Designing a minibinder against ribosomal protein mL49

The target is large ribosomal subunit protein mL49 from Cypriniformes, possibly a single domain of it.

Target sequence: MNYIVTPPSLPYMIRRSRMHNVPVYSDIKHGNQHSTLLRKVEGDIWALNKDVKEFLLGLLGKEPPTQVNEVTGTIRIKGQFDKELKDWLLKKGF

Starting binder: METEEEIERRLIRLIRRALRRGNIREAEDYLDEYEDTGYPRAFFRAFDYYERKAEEVERRRRR

This is the structural model for those sequences.
């Protein structure tokens, strides 16, 4: 019954947190600026950044600023999109 | 027990020690312990410190 299903063929992976959740979190900087942090990215993080920007462009009508950190395996996105990105990643199979 | 402020200070201290020893995995393990918990402020403040220091370590190694 539980056969191995072919995983998504993507150039990146995202590991789950210890609580088994997709690791996407909202933060507030400078008291009033929201950002979204995506952690635990493995593989081609720039490909993920491109896909994130395309998804948000479709959702918002514009691309929000993003910052890739290859040292920490993270992407920061200006704005509060933790719910949308988490749902999008779950639909991708993560 | 620990307040969120006390957790933040302890996390930053442990991360600093781990990074001084070049142990990135140990620093990540401390962050993982509090990621996705009831202490988001401590997590983000500790993560911001970690991100800044990890970038400094990488910059110095490239020099």
């Amino acid at each position: 019954m539980n056969y191995i299903v072919t995983p998504p063929s993507l150039p990146y992976m995202i590991r789950r947190s210890r609580m088994h959740n997709v690791p996407v979190y909202s933060d507030i900087k400078h008291g009033n600026q929201h950002s979204t942090l995506l952690r635990k990215v493995e593989g081609d993080i720039w490909a993920l950044n491109k896909d994130v920007k395309e998804f948000l462009l479709g959702l918002l009508g514009k691309e929000p600023p993003t910052q890739v950190n290859e040292v920490t395996g993270t992407i920061r996105i200006k704005g509060q999109f933790d719910k949308e990105l988490k749902d999008w990643l779950l639909k991708k199979g993560f | 027990m620990e307040t969120e402020e006390e957790i933040e200070r302890r996390l930053i201290r442990l991360i600093r020690r781990a990074l001084r020893r070049g142990n990135i995995r140990e620093a990540e393990d401390y962050l993982d312990e509090y990621e996705d918990t009831g202490y988001p402020r401590a997590f983000f403040r500790a993560f911001d410190y970690y991100e800044r220091k990890a970038e400094e370590v990488e910059r110095r190694r490239r020099r």

All structures and binding changes here are computed rather than measured, and reflect how favorable each variant's interface is predicted to be.

1. The first candidate combines E35->Y, F44->A and F47->W. Binder loop residue E35 forms salt bridges with target R39 and K40 and hydrogen-bonds to Y25. On binder helix 3, F44 covers target Y25, S26, D27 and L37, while F47 meets target L37 and T74. Compared with the start, the combination is predicted to reduce affinity greatly. No reliable binding arrangement emerges. Lost charge pairing may contribute, but the substitutions cannot be judged separately.

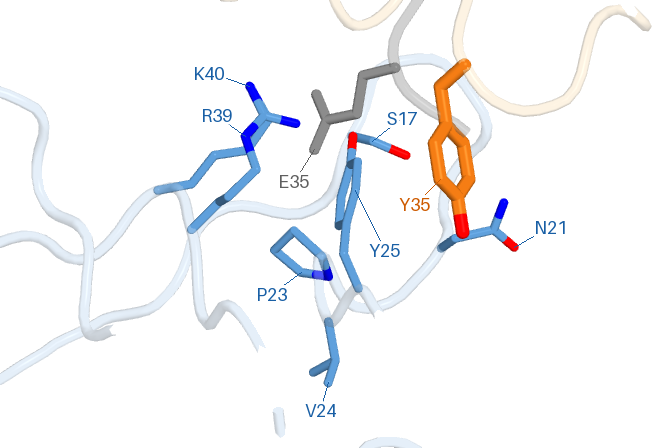
Binder E35->Y, with the old side chain gray, the new one orange, and target residues including Y25, R39 and K40 blue. In every panel, a dashed line is a polar contact in that particular model; a bond that most other predictions lack is treated as absent in the text.

2. E35->K reverses the charge facing target R39 and K40, and F47->I replaces the ring against target L37 and T74. Introduced into the running best, still the starting design, they produce a large predicted loss in binding. The binder's placement becomes uncertain, plausibly because lysine repels the basic target residues.

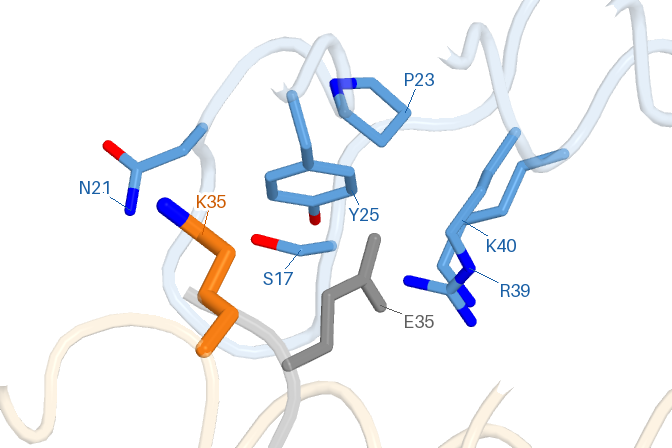
Binder E35->K beside target Y25, R39 and K40.

3. F44->H alters the ring over target Y25 and L37, while A54->D puts an acid where helix 3 grazes target V71 and T72. Predicted binding worsens sharply, leaving no dependable contacts to read. Either polar group may be costly to bury.

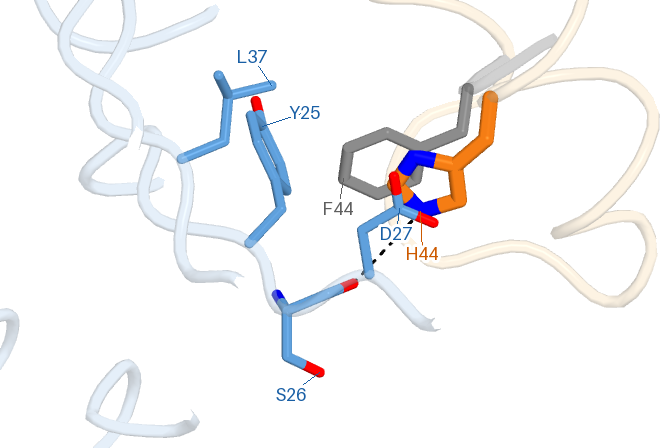
Binder F44->H near target Y25, S26, D27 and L37.

4. F44->L makes the same position aliphatic, and E55->Q neutralizes a helix 3 residue that hydrogen-bonds to target N69. Compared with the running best, the pair is predicted to enhance affinity, and both are kept. Binder L44 only brushes the old ring's partners, but F43 now meets target Y25, and Q55 lies against target N69 and V71. Binder E51 shifts a hydrogen bond from target N69 to T74. The helix may sit better, though neither substitution can be credited alone.

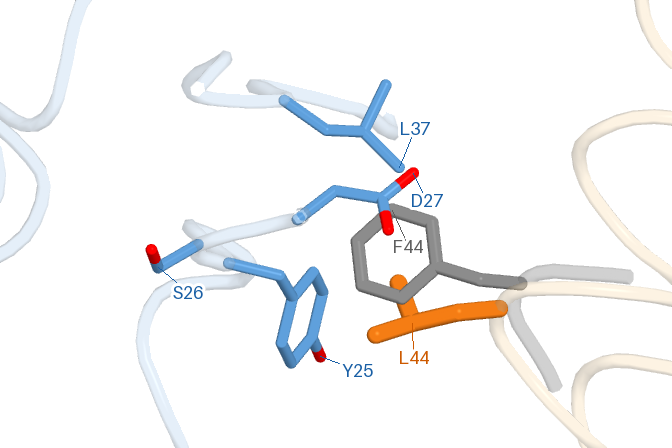
Binder F44->L near target Y25, S26, D27 and L37.

5. E35->W replaces the loop acid that touches target S17 and Y25 and pairs with R39 and K40. In the running best, it produces a large loss in computed binding. The binder finds no convincing placement. This lone substitution shows that position 35 matters, probably because a bulky, neutral indole cannot stand in for a carboxylate.

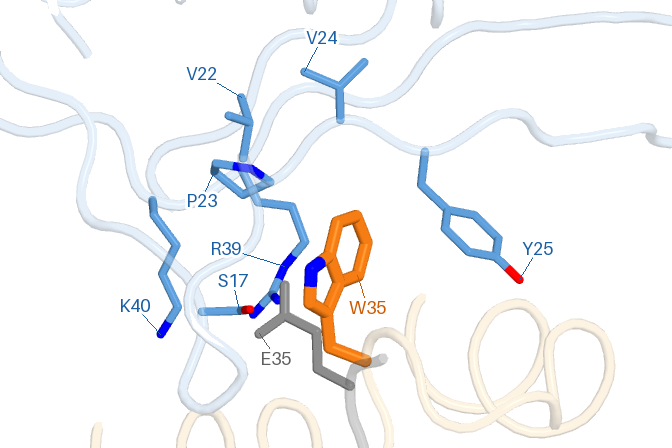
Binder E35->W among target S17, Y25, R39 and K40.

6. E51->S shortens a helix 3 residue that contacts target N69, hydrogen-bonds to T74 and forms a salt bridge with R76. Predicted binding improves, and serine is carried forward. S51 keeps the backbone hydrogen bond to target N69 and adds one through its side chain, while binder F43 reaches target R39. A short polar group apparently fits well enough to outweigh the lost salt bridge.

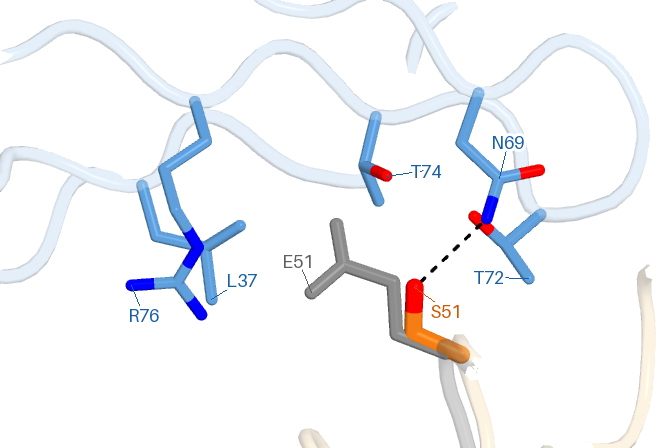
Binder E51->S near target N69, T74 and R76.

7. T37->S in the loop and A42->T in helix 3 alter residues without lasting target contacts, while Q55->E restores an acid beside target N69. The set is predicted to roughly preserve affinity, and the running best stands. Binder S37 and T42 remain unengaged and E55 still meets target N69, suggesting that charge matters little there.

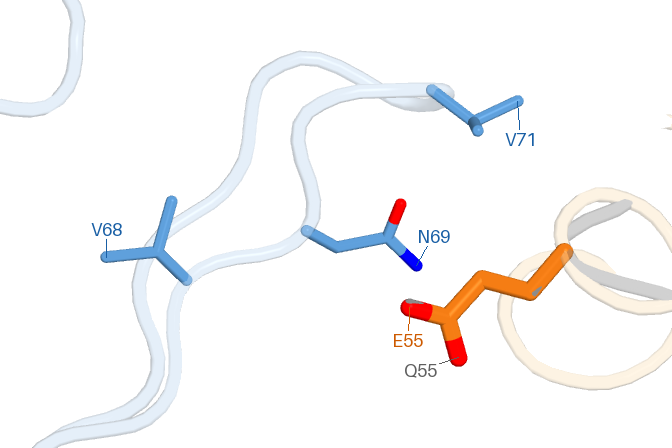
Binder Q55->E near target V68, N69 and V71.

8. R63->Q changes the binder's last residue, which has no persistent target partner. It produces essentially no net change in modelled binding and is not adopted. Glutamine also stays clear of the target, which likely explains the result.

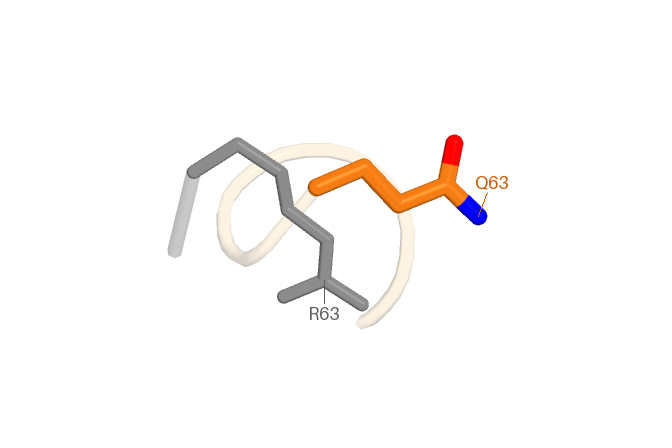
Binder R63->Q, with no target residue close enough to draw.

9. E35->L and D36->I make both loop acids hydrophobic. E35 pairs with target R39 and K40, while D36 hydrogen-bonds to target S17, N21 and Y25 and rests against M19. Predicted binding worsens greatly. L35 touches only target Y25, and I36 only target M19. Binder E28 and D29 also lose their salt bridges to target R39 and R18. Nonpolar contact seems a poor replacement for this polar network.

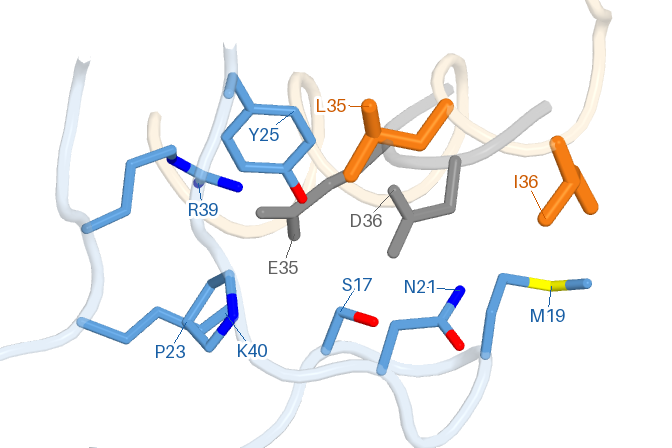
Binder E35->L and D36->I among target S17, M19, N21, Y25, R39 and K40.

10. L44->P replaces a residue lying against target D27, and A54->G removes a methyl group that skims target V71 and T72. Compared with the running best, they are predicted to reduce affinity severely. No trustworthy complex results. Proline and glycine both tend to destabilize helices, so helix 3 may lose its shape.

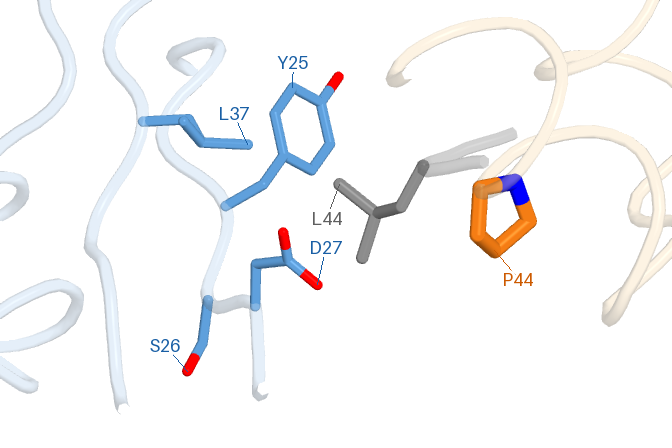
Binder L44->P near target Y25, S26, D27 and L37.

11. E35->D shortens the acid reaching target R39 and K40, and R45->E reverses a helix 3 charge with no regular target partner. Together they produce a large predicted loss in binding. D35 retains target Y25 and R39 but misses K40, and binder D29 loses target R18. E45 gains a salt bridge to target K29. Glutamate's reach may matter as well as its charge, although that change is not isolated.

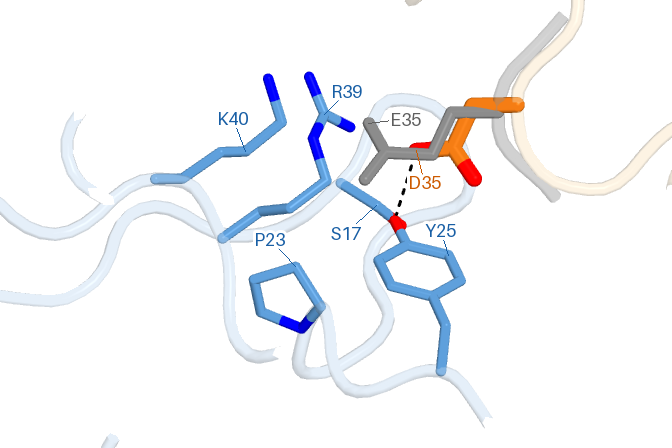
Binder E35->D beside target Y25, R39 and K40.

12. Y50->Q removes a helix 3 ring that leans on target T72. Computed binding worsens. Q50 still touches that threonine, and binder I24 and L31 gain contact with target V71 and R39, so the contacts do not explain the decline. The broad ring may simply cover the surface better.

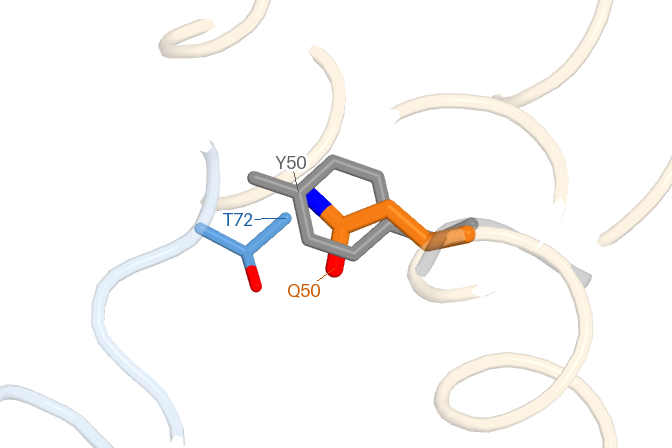
Binder Y50->Q beside target T72.

13. L31->T changes a helix 2 residue just within reach of target R39, and D36->S shortens the acid bonded to target S17, N21 and Y25. The pair is predicted to reduce affinity greatly. T31 hydrogen-bonds to target R39, but binder E28 and E35 lose their salt bridges to it, with E28 turning to target R15. S36 retains only target M19. The new bonds probably cannot repay the disrupted network.

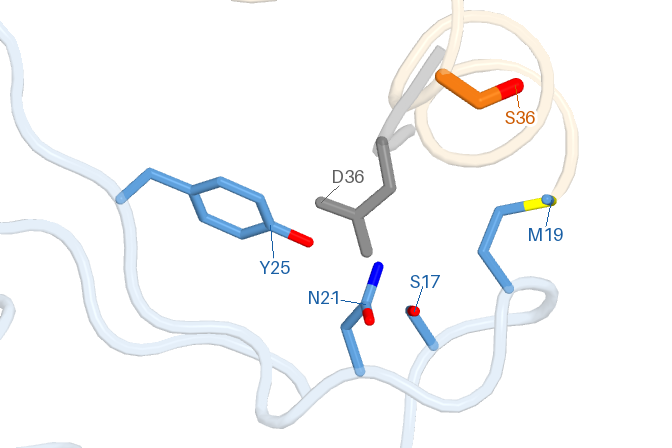
Binder D36->S among target S17, M19, N21 and Y25.

14. This candidate combines I24->L and D29->V on helix 2 with S51->R. I24 grazes target V71, D29 pairs with target R18, and S51 hydrogen-bonds to target N69. The set produces a large loss in modelled binding. L24 changes little, V29 loses the salt bridge, and R51 bonds to target T74 but sits close to target R76, which loses its pairing with binder D48. Repulsion and lost salt bridges are both plausible causes.

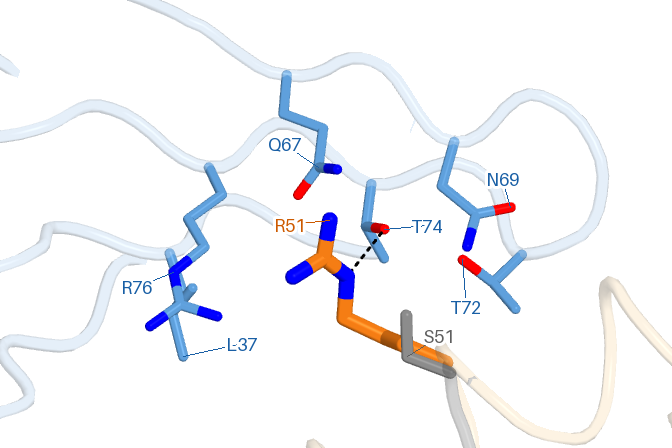
Binder S51->R near target N69, T74 and R76.

15. L31->I, F47->H and K53->E come together. L31 lightly touches target R39, F47 lies against target L37, R39 and T74, and K53 on helix 3 has no stable target partner. Predicted binding improves, and all three enter the running best. H47 keeps the ring's contacts and adds a hydrogen bond to target R39, while binder E28 gains a salt bridge to target R15. Binder S51 loses its side-chain bond to target N69, and I31 and E53 add no contacts. A polar ring may suit this partly polar patch, but its contribution is not isolated.

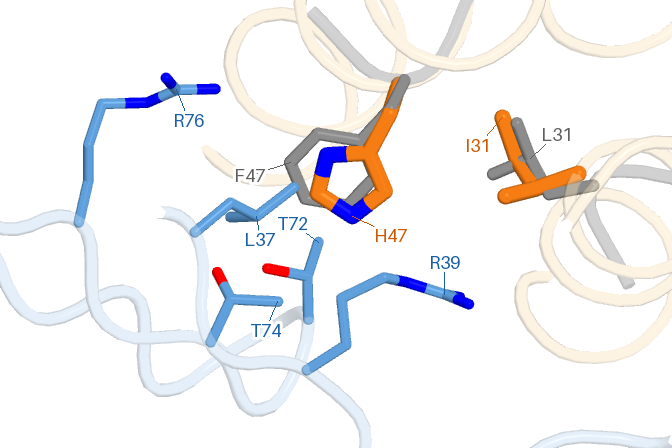
Binder F47->H and L31->I near target L37, R39 and T74.

16. D29->N neutralizes the helix 2 acid paired with target R18. Compared with the running best, it is predicted to leave affinity about the same, and it is not kept. N29 makes only glancing contact with that arginine, so this salt bridge appears dispensable.

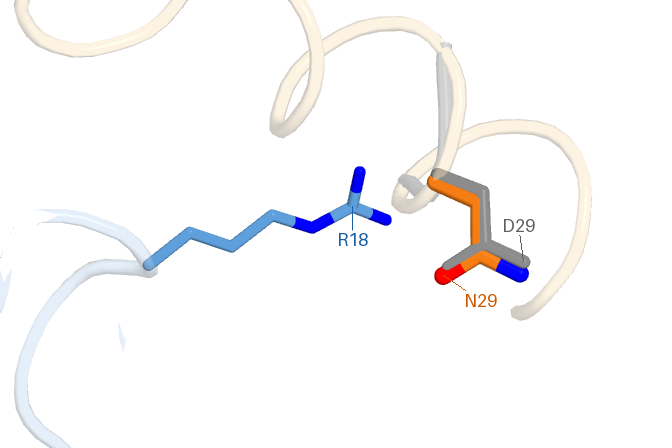
Binder D29->N beside target R18.

17. E35->K reverses the charge facing target R39 and K40, and F43->V removes a helix 3 ring resting on target Y25 and R39. Introduced into the running best, they produce a large predicted loss in binding. The binder has no well-defined position. Repulsion at position 35 is a likely factor, perhaps compounded by lost aromatic packing.

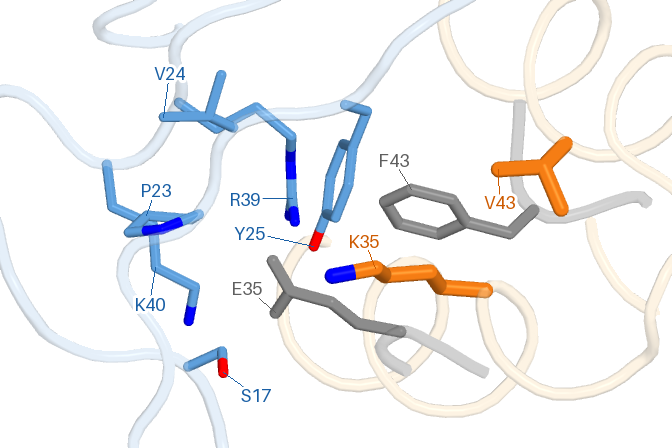
Binder E35->K and F43->V near target Y25, R39 and K40.

18. Q55->I puts a branched hydrocarbon where glutamine meets target N69 and V71. Predicted binding roughly holds, and the running best is unchanged. I55 keeps contact with target N69 alone, suggesting that this position accepts varied chemistry.

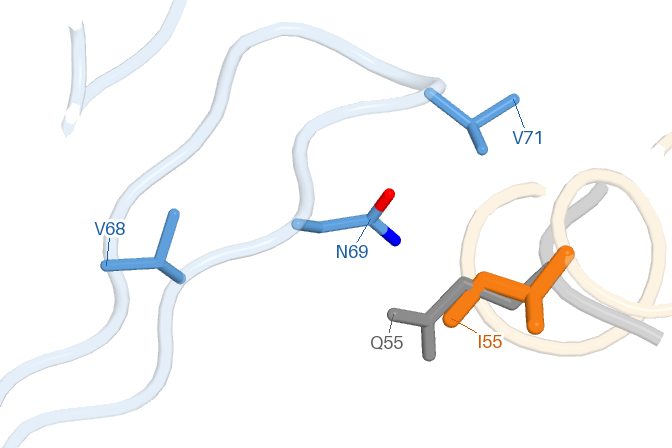
Binder Q55->I near target V68, N69 and V71.

19. D36->E lengthens the acid bonded to target S17, N21 and Y25. A54->L enlarges the residue skimming target V71 and T72, and Q55->S shortens the one against target N69 and V71. The set is predicted to reduce affinity and is not adopted. E36 keeps its partners, L54 rests on target V71, and S55 hydrogen-bonds to target N69. However, binder S51 loses its backbone bond to target N69, and E35 loses contact with target S17. The added bulk may displace these neighbors.

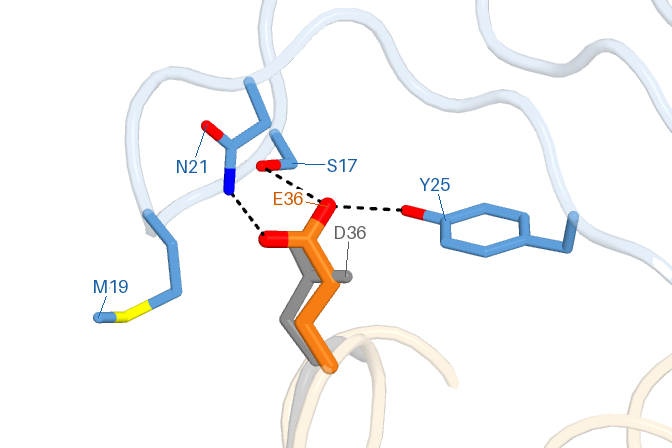
Binder D36->E among target S17, M19, N21 and Y25.

The best design overall is candidate 15, which carries L31->I, F44->L, F47->H, E51->S, K53->E and E55->Q. It is predicted to bind far better than the start, with a confidently modelled interface.

Final binder: METEEEIERRLIRLIRRALRRGNIREAEDYIDEYEDTGYPRAFLRAHDYYSREAQEVERRRRR

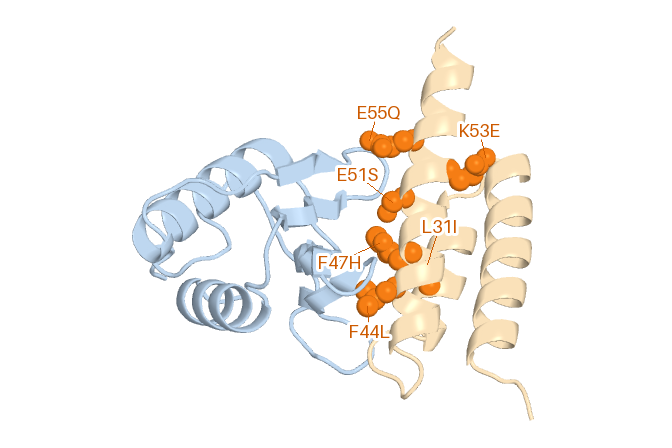
The final complex, with the target pale blue, the binder pale orange, and side chains that differ from the start as orange spheres.

The predictions favor a binder with an acidic loop: glutamate at 35 to reach target Y25, R39 and K40, and aspartate at 36 to hydrogen-bond with target S17, N21 and Y25. Every candidate altering either fares worse, although only position 35 is changed alone. On helix 2, binder E28 and D32 add salt bridges to the target's basic residues, while the charge at 29 seems optional.

Along helix 3, the predictions favor tyrosine at 50 against target T72 and a small polar residue at 51 beside target N69. Evidence from combined substitutions also supports phenylalanine at 43 over target Y25 and R39, leucine at 44 beside target D27, and histidine at 47 among target L37, R39 and T74. Binder position 55 is tolerant. The predictions argue against removing the loop's acids, placing positive charges beside target R39, K40 or R76, and putting helix-breaking residues in helix 3.